Designing a minibinder against a GIY-YIG nuclease family protein

The starting design is an 83-residue minibinder that lays its third and fourth helices against a largely helical site on a GIY-YIG nuclease family protein from Pseudooceanicola. All structures and binding effects here are model predictions, and experiments could show otherwise.

Target: MTDMIDFPLDTKADGTLAHAGTSLRFTLLDSLDQLPDHGGLYVLLGSDPEGLKPLAFGATHSLSRLTRGSDFAAALREGFYAVGIAPAPHGAGAQEIVRALGRRHRAPINTRQEALRAIEAAQLPAEVPLAAE

Starting design: NSSSSSSLAEIRELRKEMGSDEAFKEKIIEIFQEKLSKLKDEEIKKELEKLLNYVQNKGFPVDSFIKAMAALFDWLDLVLASQ

A model of the two together, with the target as the first chain:
Amino acid sequence: MTDMIDFPLDTKADGTLAHAGTSLRFTLLDSLDQLPDHGGLYVLLGSDPEGLKPLAFGATHSLSRLTRGSDFAAALREGFYAVGIAPAPHGAGAQEIVRALGRRHRAPINTRQEALRAIEAAQLPAEVPLAAE
Amino acid sequence: NSSSSSSLAEIRELRKEMGSDEAFKEKIIEIFQEKLSKLKDEEIKKELEKLLNYVQNKGFPVDSFIKAMAALFDWLDLVLASQ
């Protein structure tokens, strides 16, 4: 029987995600060789005495290539233990979903990425004002 | 606009107590530096110092400064809790 791990999603604050009570289920892989060639969502997991902990959530067009990415290199440094995968939601913003998961579950690699993103956004305050919102 | 960060809420509360934007920014940077001195991971510490110096030297508007510092505090607090 294949192991699964669920991560709750928050209520949409500004109309970004599914309502409260929604969870995203990841299938835990037994080895990295099982990573498929298709796209999807991933969670890179560490382990501690209390159980599995998320290090990074991400989305990619090719799951078999995630070990070439910077998230995986960072996860190895943070104590990578296992990988989970999930299908990308139909029609939804996959990147918005994985960022929300990273914030909700305090994944350290996502938390660093958000800090870098916040500083980068501060550099460009007037470039694309209100039309994107 | 608030994110759901507890650091953001604490920083906004401190802003209400400070009389000038410059005094507020100096106080926030001071608090961050004190927390940073407790971090044992030297690679993350160097990266956070570089980012703090960047934010300090760029002179961001106060709202952008708050958001950047809240995100930096969230990261620092997470790594401190993990050591």

From the binder's helix 3, Leu51, Tyr54 and Val55 gather around target Ile119, while Glu47 forms a salt bridge with target Arg112. Binder Phe60, in the following loop, covers target Ala122 and Gln123. Helix 4 continues along the site with Ala71, Leu72, Trp75 and Leu78. Each variant carries substitutions in the binder and is compared with the parent, the best design so far.

Changing glutamate 43 to proline and leucine 78 to asparagine decreases predicted affinity. Leu78 rests against target Arg106, Pro108 and Thr111. Asparagine hydrogen-bonds to Thr111 and the Arg106 backbone but leaves Pro108, perhaps a poor trade for nonpolar contact. Position 43 makes no lasting contact, though proline could disturb helix 3.

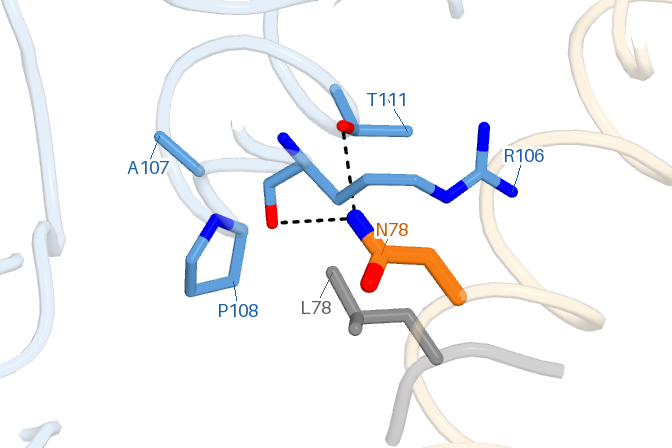
Leucine 78 to asparagine beside target Arg106, Pro108 and Thr111, with the old side chain gray, the new orange and target residues blue. Only one of the repeated predictions is pictured each time, with dashes for its possible hydrogen bonds; some don't hold up in repeat predictions, and the text doesn't count them.

With glutamate 47 to tyrosine and lysine 67 to leucine, the variant scores far below the parent. It cannot be placed reliably, so its contacts are unknown. Tyrosine lacks the charge that pairs with target Arg112, a plausible cost, whereas Lys67 in helix 4 only grazes target Ala118.

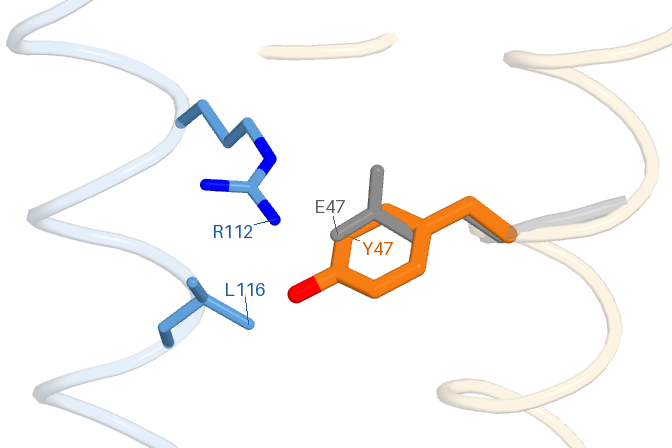
Glutamate 47 to tyrosine, overlaid on the parent's pose, near target Arg112 and Leu116.

The next variant combines leucine 51 to proline, valine 55 to glycine, aspartate 74 to leucine and leucine 78 to valine, and is a much poorer predicted binder. Pro51 loses target Leu116, Gly55 loses target Ile119, and binder Tyr54 loses its hydrogen bond to target Gln123. Both new residues also tend to destabilize helices. In helix 4, Val78 keeps leucine's partners and Leu74 reaches target Arg103 and Thr111, apparently without compensating.

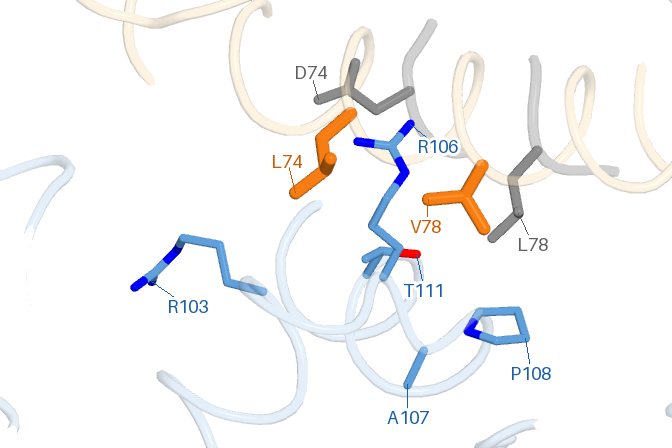
Leucine 78 to valine and aspartate 74 to leucine, with target Arg103, Arg106, Pro108 and Thr111.

Substituting phenylalanine 60 to glutamine and aspartate 74 to tyrosine greatly reduces predicted binding. No dependable pose emerges. Losing the ring over target Ala122 and Gln123 may matter, as may adding bulk where Asp74 only brushes target Arg106 and Thr111.

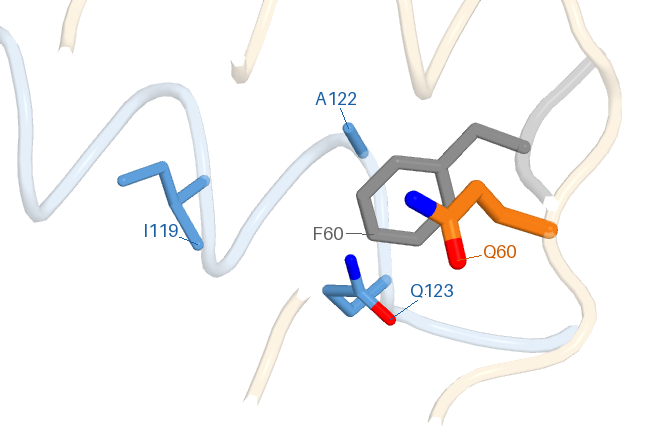
Phenylalanine 60 to glutamine near target Ile119, Ala122 and Gln123.

A variant with glutamate 47 to tryptophan and phenylalanine 60 to tryptophan is predicted to bind far more weakly. Its placement is uncertain. Position 60 stays aromatic but grows, and position 47 can no longer form a salt bridge with target Arg112; either could be responsible.

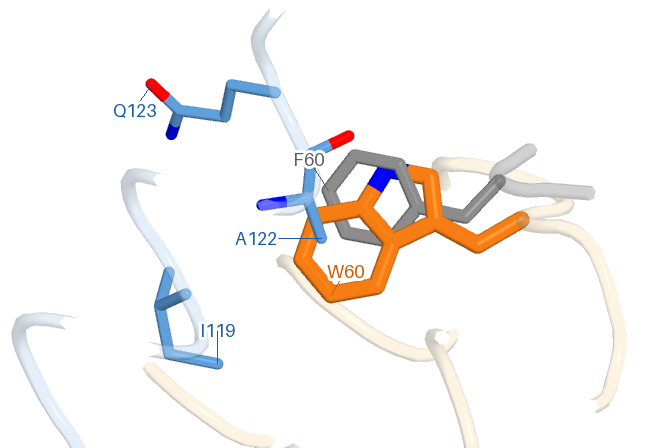
Phenylalanine 60 to tryptophan near target Ile119, Ala122 and Gln123.

Together, isoleucine 44 to aspartate, lysine 67 to isoleucine, tryptophan 75 to glutamine and leucine 78 to proline lower predicted affinity sharply. The binding mode is unresolved. Likely liabilities include the proline within helix 4 and removal of the broad ring lying against target Thr111 and Arg112.

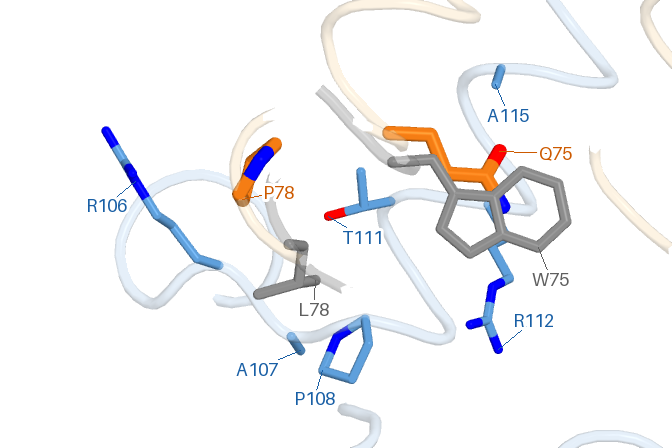
Tryptophan 75 to glutamine and leucine 78 to proline, with target Arg106, Pro108, Thr111 and Arg112.

Pairing tyrosine 54 to methionine with aspartate 74 to proline gives a far poorer predicted binder. Methionine retains target Ile119 but gives up both packing and hydrogen bonding with Gln123. Pro74 is as peripheral as aspartate, yet it removes a backbone hydrogen-bond donor from helix 4, so the cost may be partly structural.

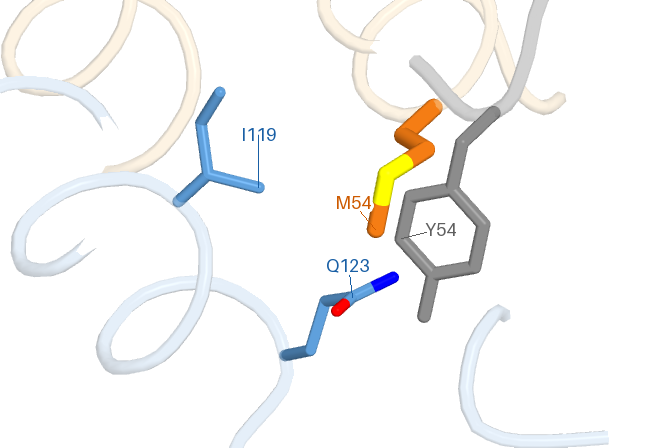
Tyrosine 54 to methionine beside target Ile119 and Gln123.

With tyrosine 54 to phenylalanine and leucine 78 to valine, predicted affinity increases greatly, and this variant becomes the parent. Phe54 still lies against target Ile119 and Gln123 without the hydrogen bond, suggesting that the ring matters more than the hydroxyl. Val78 meets target Arg106, Pro108 and Thr111 as leucine did, and binder Trp75 now also reaches target Ala115. These small differences do not clearly explain the gain, and neither substitution can take sole credit.

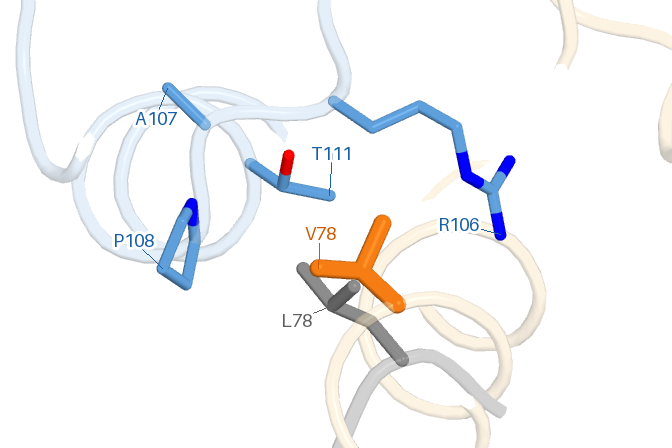
Leucine 78 to valine beside target Arg106, Pro108 and Thr111.

Combining glutamate 47 to arginine, phenylalanine 54 to glutamine, phenylalanine 60 to asparagine and lysine 67 to arginine scores far below this parent. The prediction settles on no trustworthy arrangement. Arg47 would face a like charge in target Arg112, and polar groups replace the rings around target Gln123, so several causes are plausible.

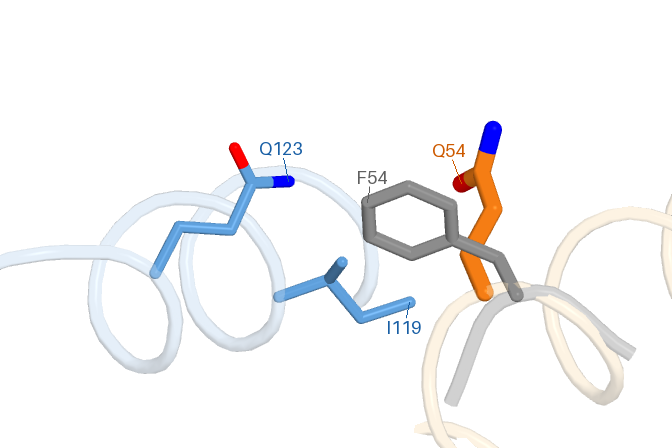
Phenylalanine 54 to glutamine, overlaid on the parent's pose, near target Ile119 and Gln123.

Predicted binding is reduced by asparagine 57 to lysine with tryptophan 75 to tyrosine. The smaller ring keeps target Thr111 and Arg112 but misses Ala115. Position 57, in helix 3, stays off the target. Binder Val55 also slips from target Ile119, and binder Phe60 from target Gln123, suggesting a wider shift in fit.

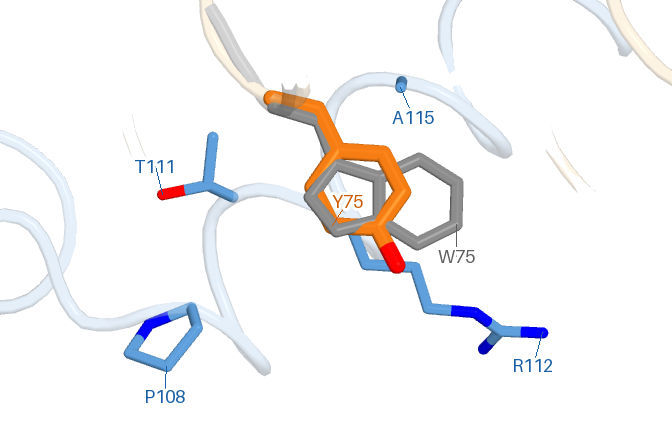
Tryptophan 75 to tyrosine with target Thr111, Arg112 and Ala115.

Leucine 51 to tyrosine, phenylalanine 60 to leucine, leucine 72 to isoleucine and valine 78 to isoleucine make a poorer predicted binder. Positions 51, 72 and 78 keep their partners, but Leu60 loses target Gln123. Binder Phe54 gains target Ala122, while binder Ser64 leaves it and binder Val55 leaves target Ile119. Shape seems to count even when hydrophobic character is largely preserved.

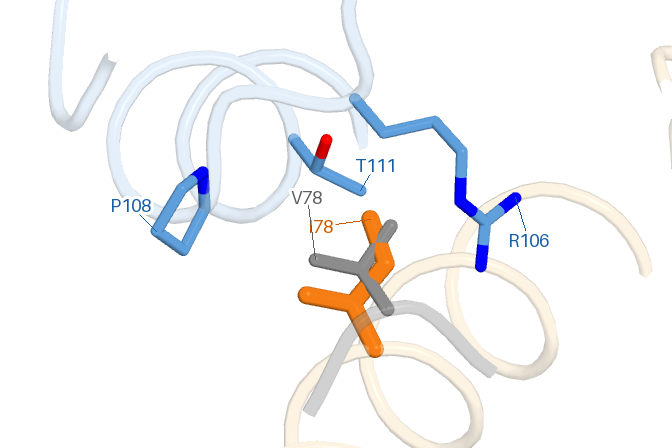
Valine 78 to isoleucine beside target Arg106, Pro108 and Thr111.

When tryptophan 75 to tyrosine accompanies alanine 81 to glutamate, predicted binding is essentially unchanged, and the parent stays. Tyr75 again misses target Ala115, while Glu81, late in helix 4, turns a marginal contact with target Arg106 into a salt bridge. The effects may cancel, or both may be small.

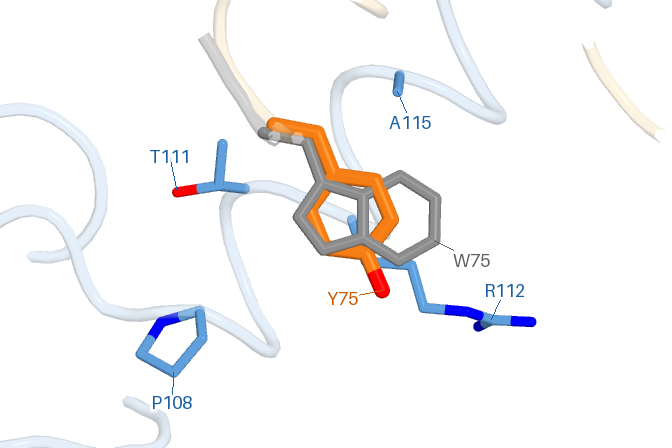
Tryptophan 75 to tyrosine with target Pro108, Thr111, Arg112 and Ala115.

The variant carrying asparagine 1 to serine and glutamate 47 to glutamine is predicted to bind much more weakly. The binder's N-terminus loses only a faint contact with target Arg106. Glutamine resembles glutamate in size but is neutral and scarcely reaches target Arg112, making the lost salt bridge the likelier cause.

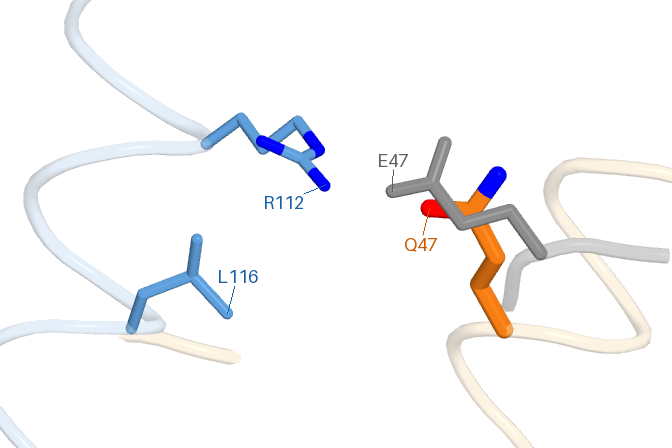
Glutamate 47 to glutamine near target Arg112 and Leu116.

Serine 4 to alanine with glutamate 47 to glutamine scores below the parent. Position 4, in helix 1, has no persistent target contact. Here Gln47 does hydrogen-bond to target Arg112, which may soften the loss but apparently cannot replace the charge pair.

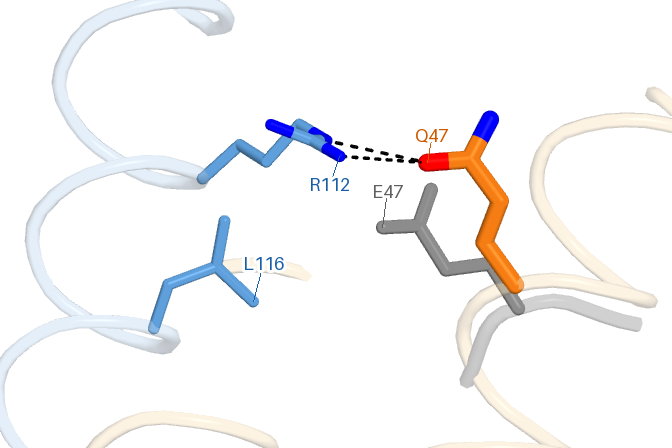
Glutamate 47 to glutamine beside target Arg112 and Leu116.

For phenylalanine 60 to arginine with serine 64 to glycine, predicted affinity decreases. Arg60 keeps target Gln123 and hydrogen-bonds to the target's Leu124 backbone, and binder Ala68 gains target Ile119. However, Arg60 leaves target Ala122, and Gly64 in helix 4 hardly reaches it. Uncovering that alanine may outweigh the additions.

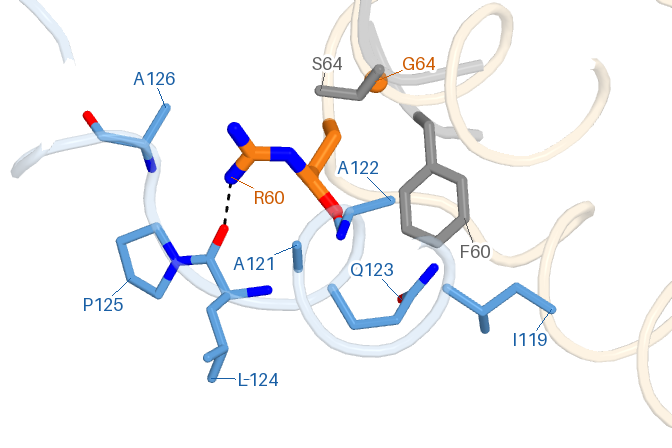
Phenylalanine 60 to arginine and serine 64 to glycine, with target Ala122, Gln123 and Leu124.

With isoleucine 44 to lysine, serine 64 to lysine, alanine 81 to glutamate and serine 82 to arginine, predicted binding is improved, and all are kept. Lys44, in helix 3, turns a glancing contact with target Glu78 into a salt bridge, and Glu81 pairs with target Arg106. Lys64 stays against target Ala122 and hydrogen-bonds to the backbone there and at Leu124. Ser82 had no steady contact, whereas Arg82 lies against target Lys53 and Pro108 and bonds to the backbone of target Pro54 and Arg106, despite the like charge of Lys53. The gain probably reflects polar contacts added around an intact hydrophobic center, though individual contributions are unknown.

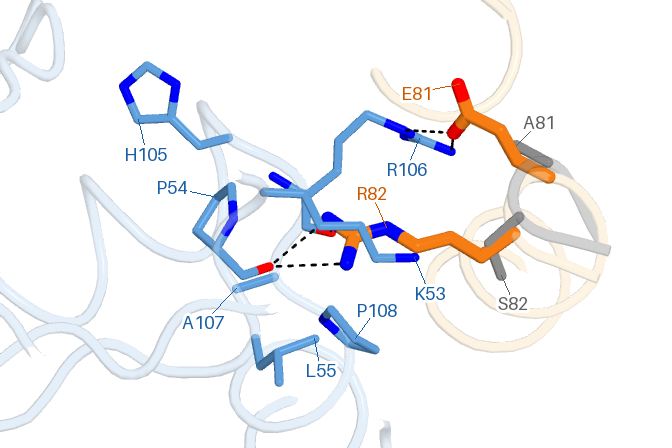
Serine 82 to arginine and alanine 81 to glutamate, with target Lys53, Pro54, Arg106 and Pro108.

This last variant is the best overall, a far better predicted binder than the start, with a confidently modelled interface. It carries Lys44, Phe54, Lys64, Val78, Glu81 and Arg82.

Final design: NSSSSSSLAEIRELRKEMGSDEAFKEKIIEIFQEKLSKLKDEEKKKELEKLLNFVQNKGFPVDKFIKAMAALFDWLDVVLERQ

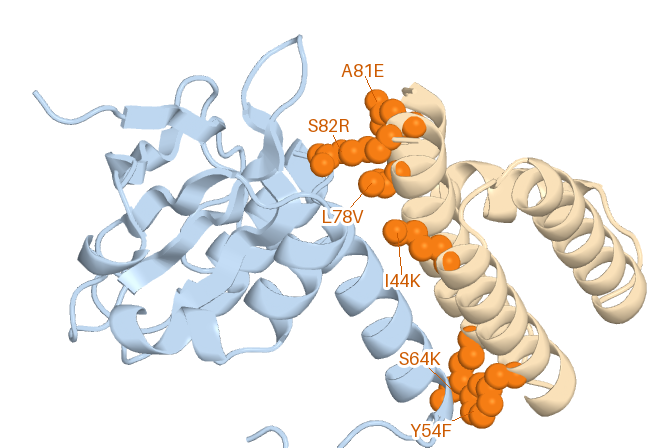
The final complex, with the target pale blue, the binder pale orange and side chains that differ from the start as orange spheres.

The predictions favor a nonpolar center over target Leu116, Ile119 and Ala122, supplied by binder Leu51, Phe54, Val55, Phe60 and Leu72. They favor a large aromatic residue at binder position 75 over target Thr111 and Arg112, a compact hydrophobic one at 78 beside target Pro108, and a negative charge at 47 facing target Arg112. Around the edge, they favor, as a group, complementary charges at binder positions 44 and 81 and long, backbone-bonding side chains at 64 and 82.

Since substitutions always came in combination, the cautions are inferences: avoid prolines and glycines in the contacting helices, removing the charge at binder position 47, replacing Phe60, and trading nonpolar packing for hydrogen bonds.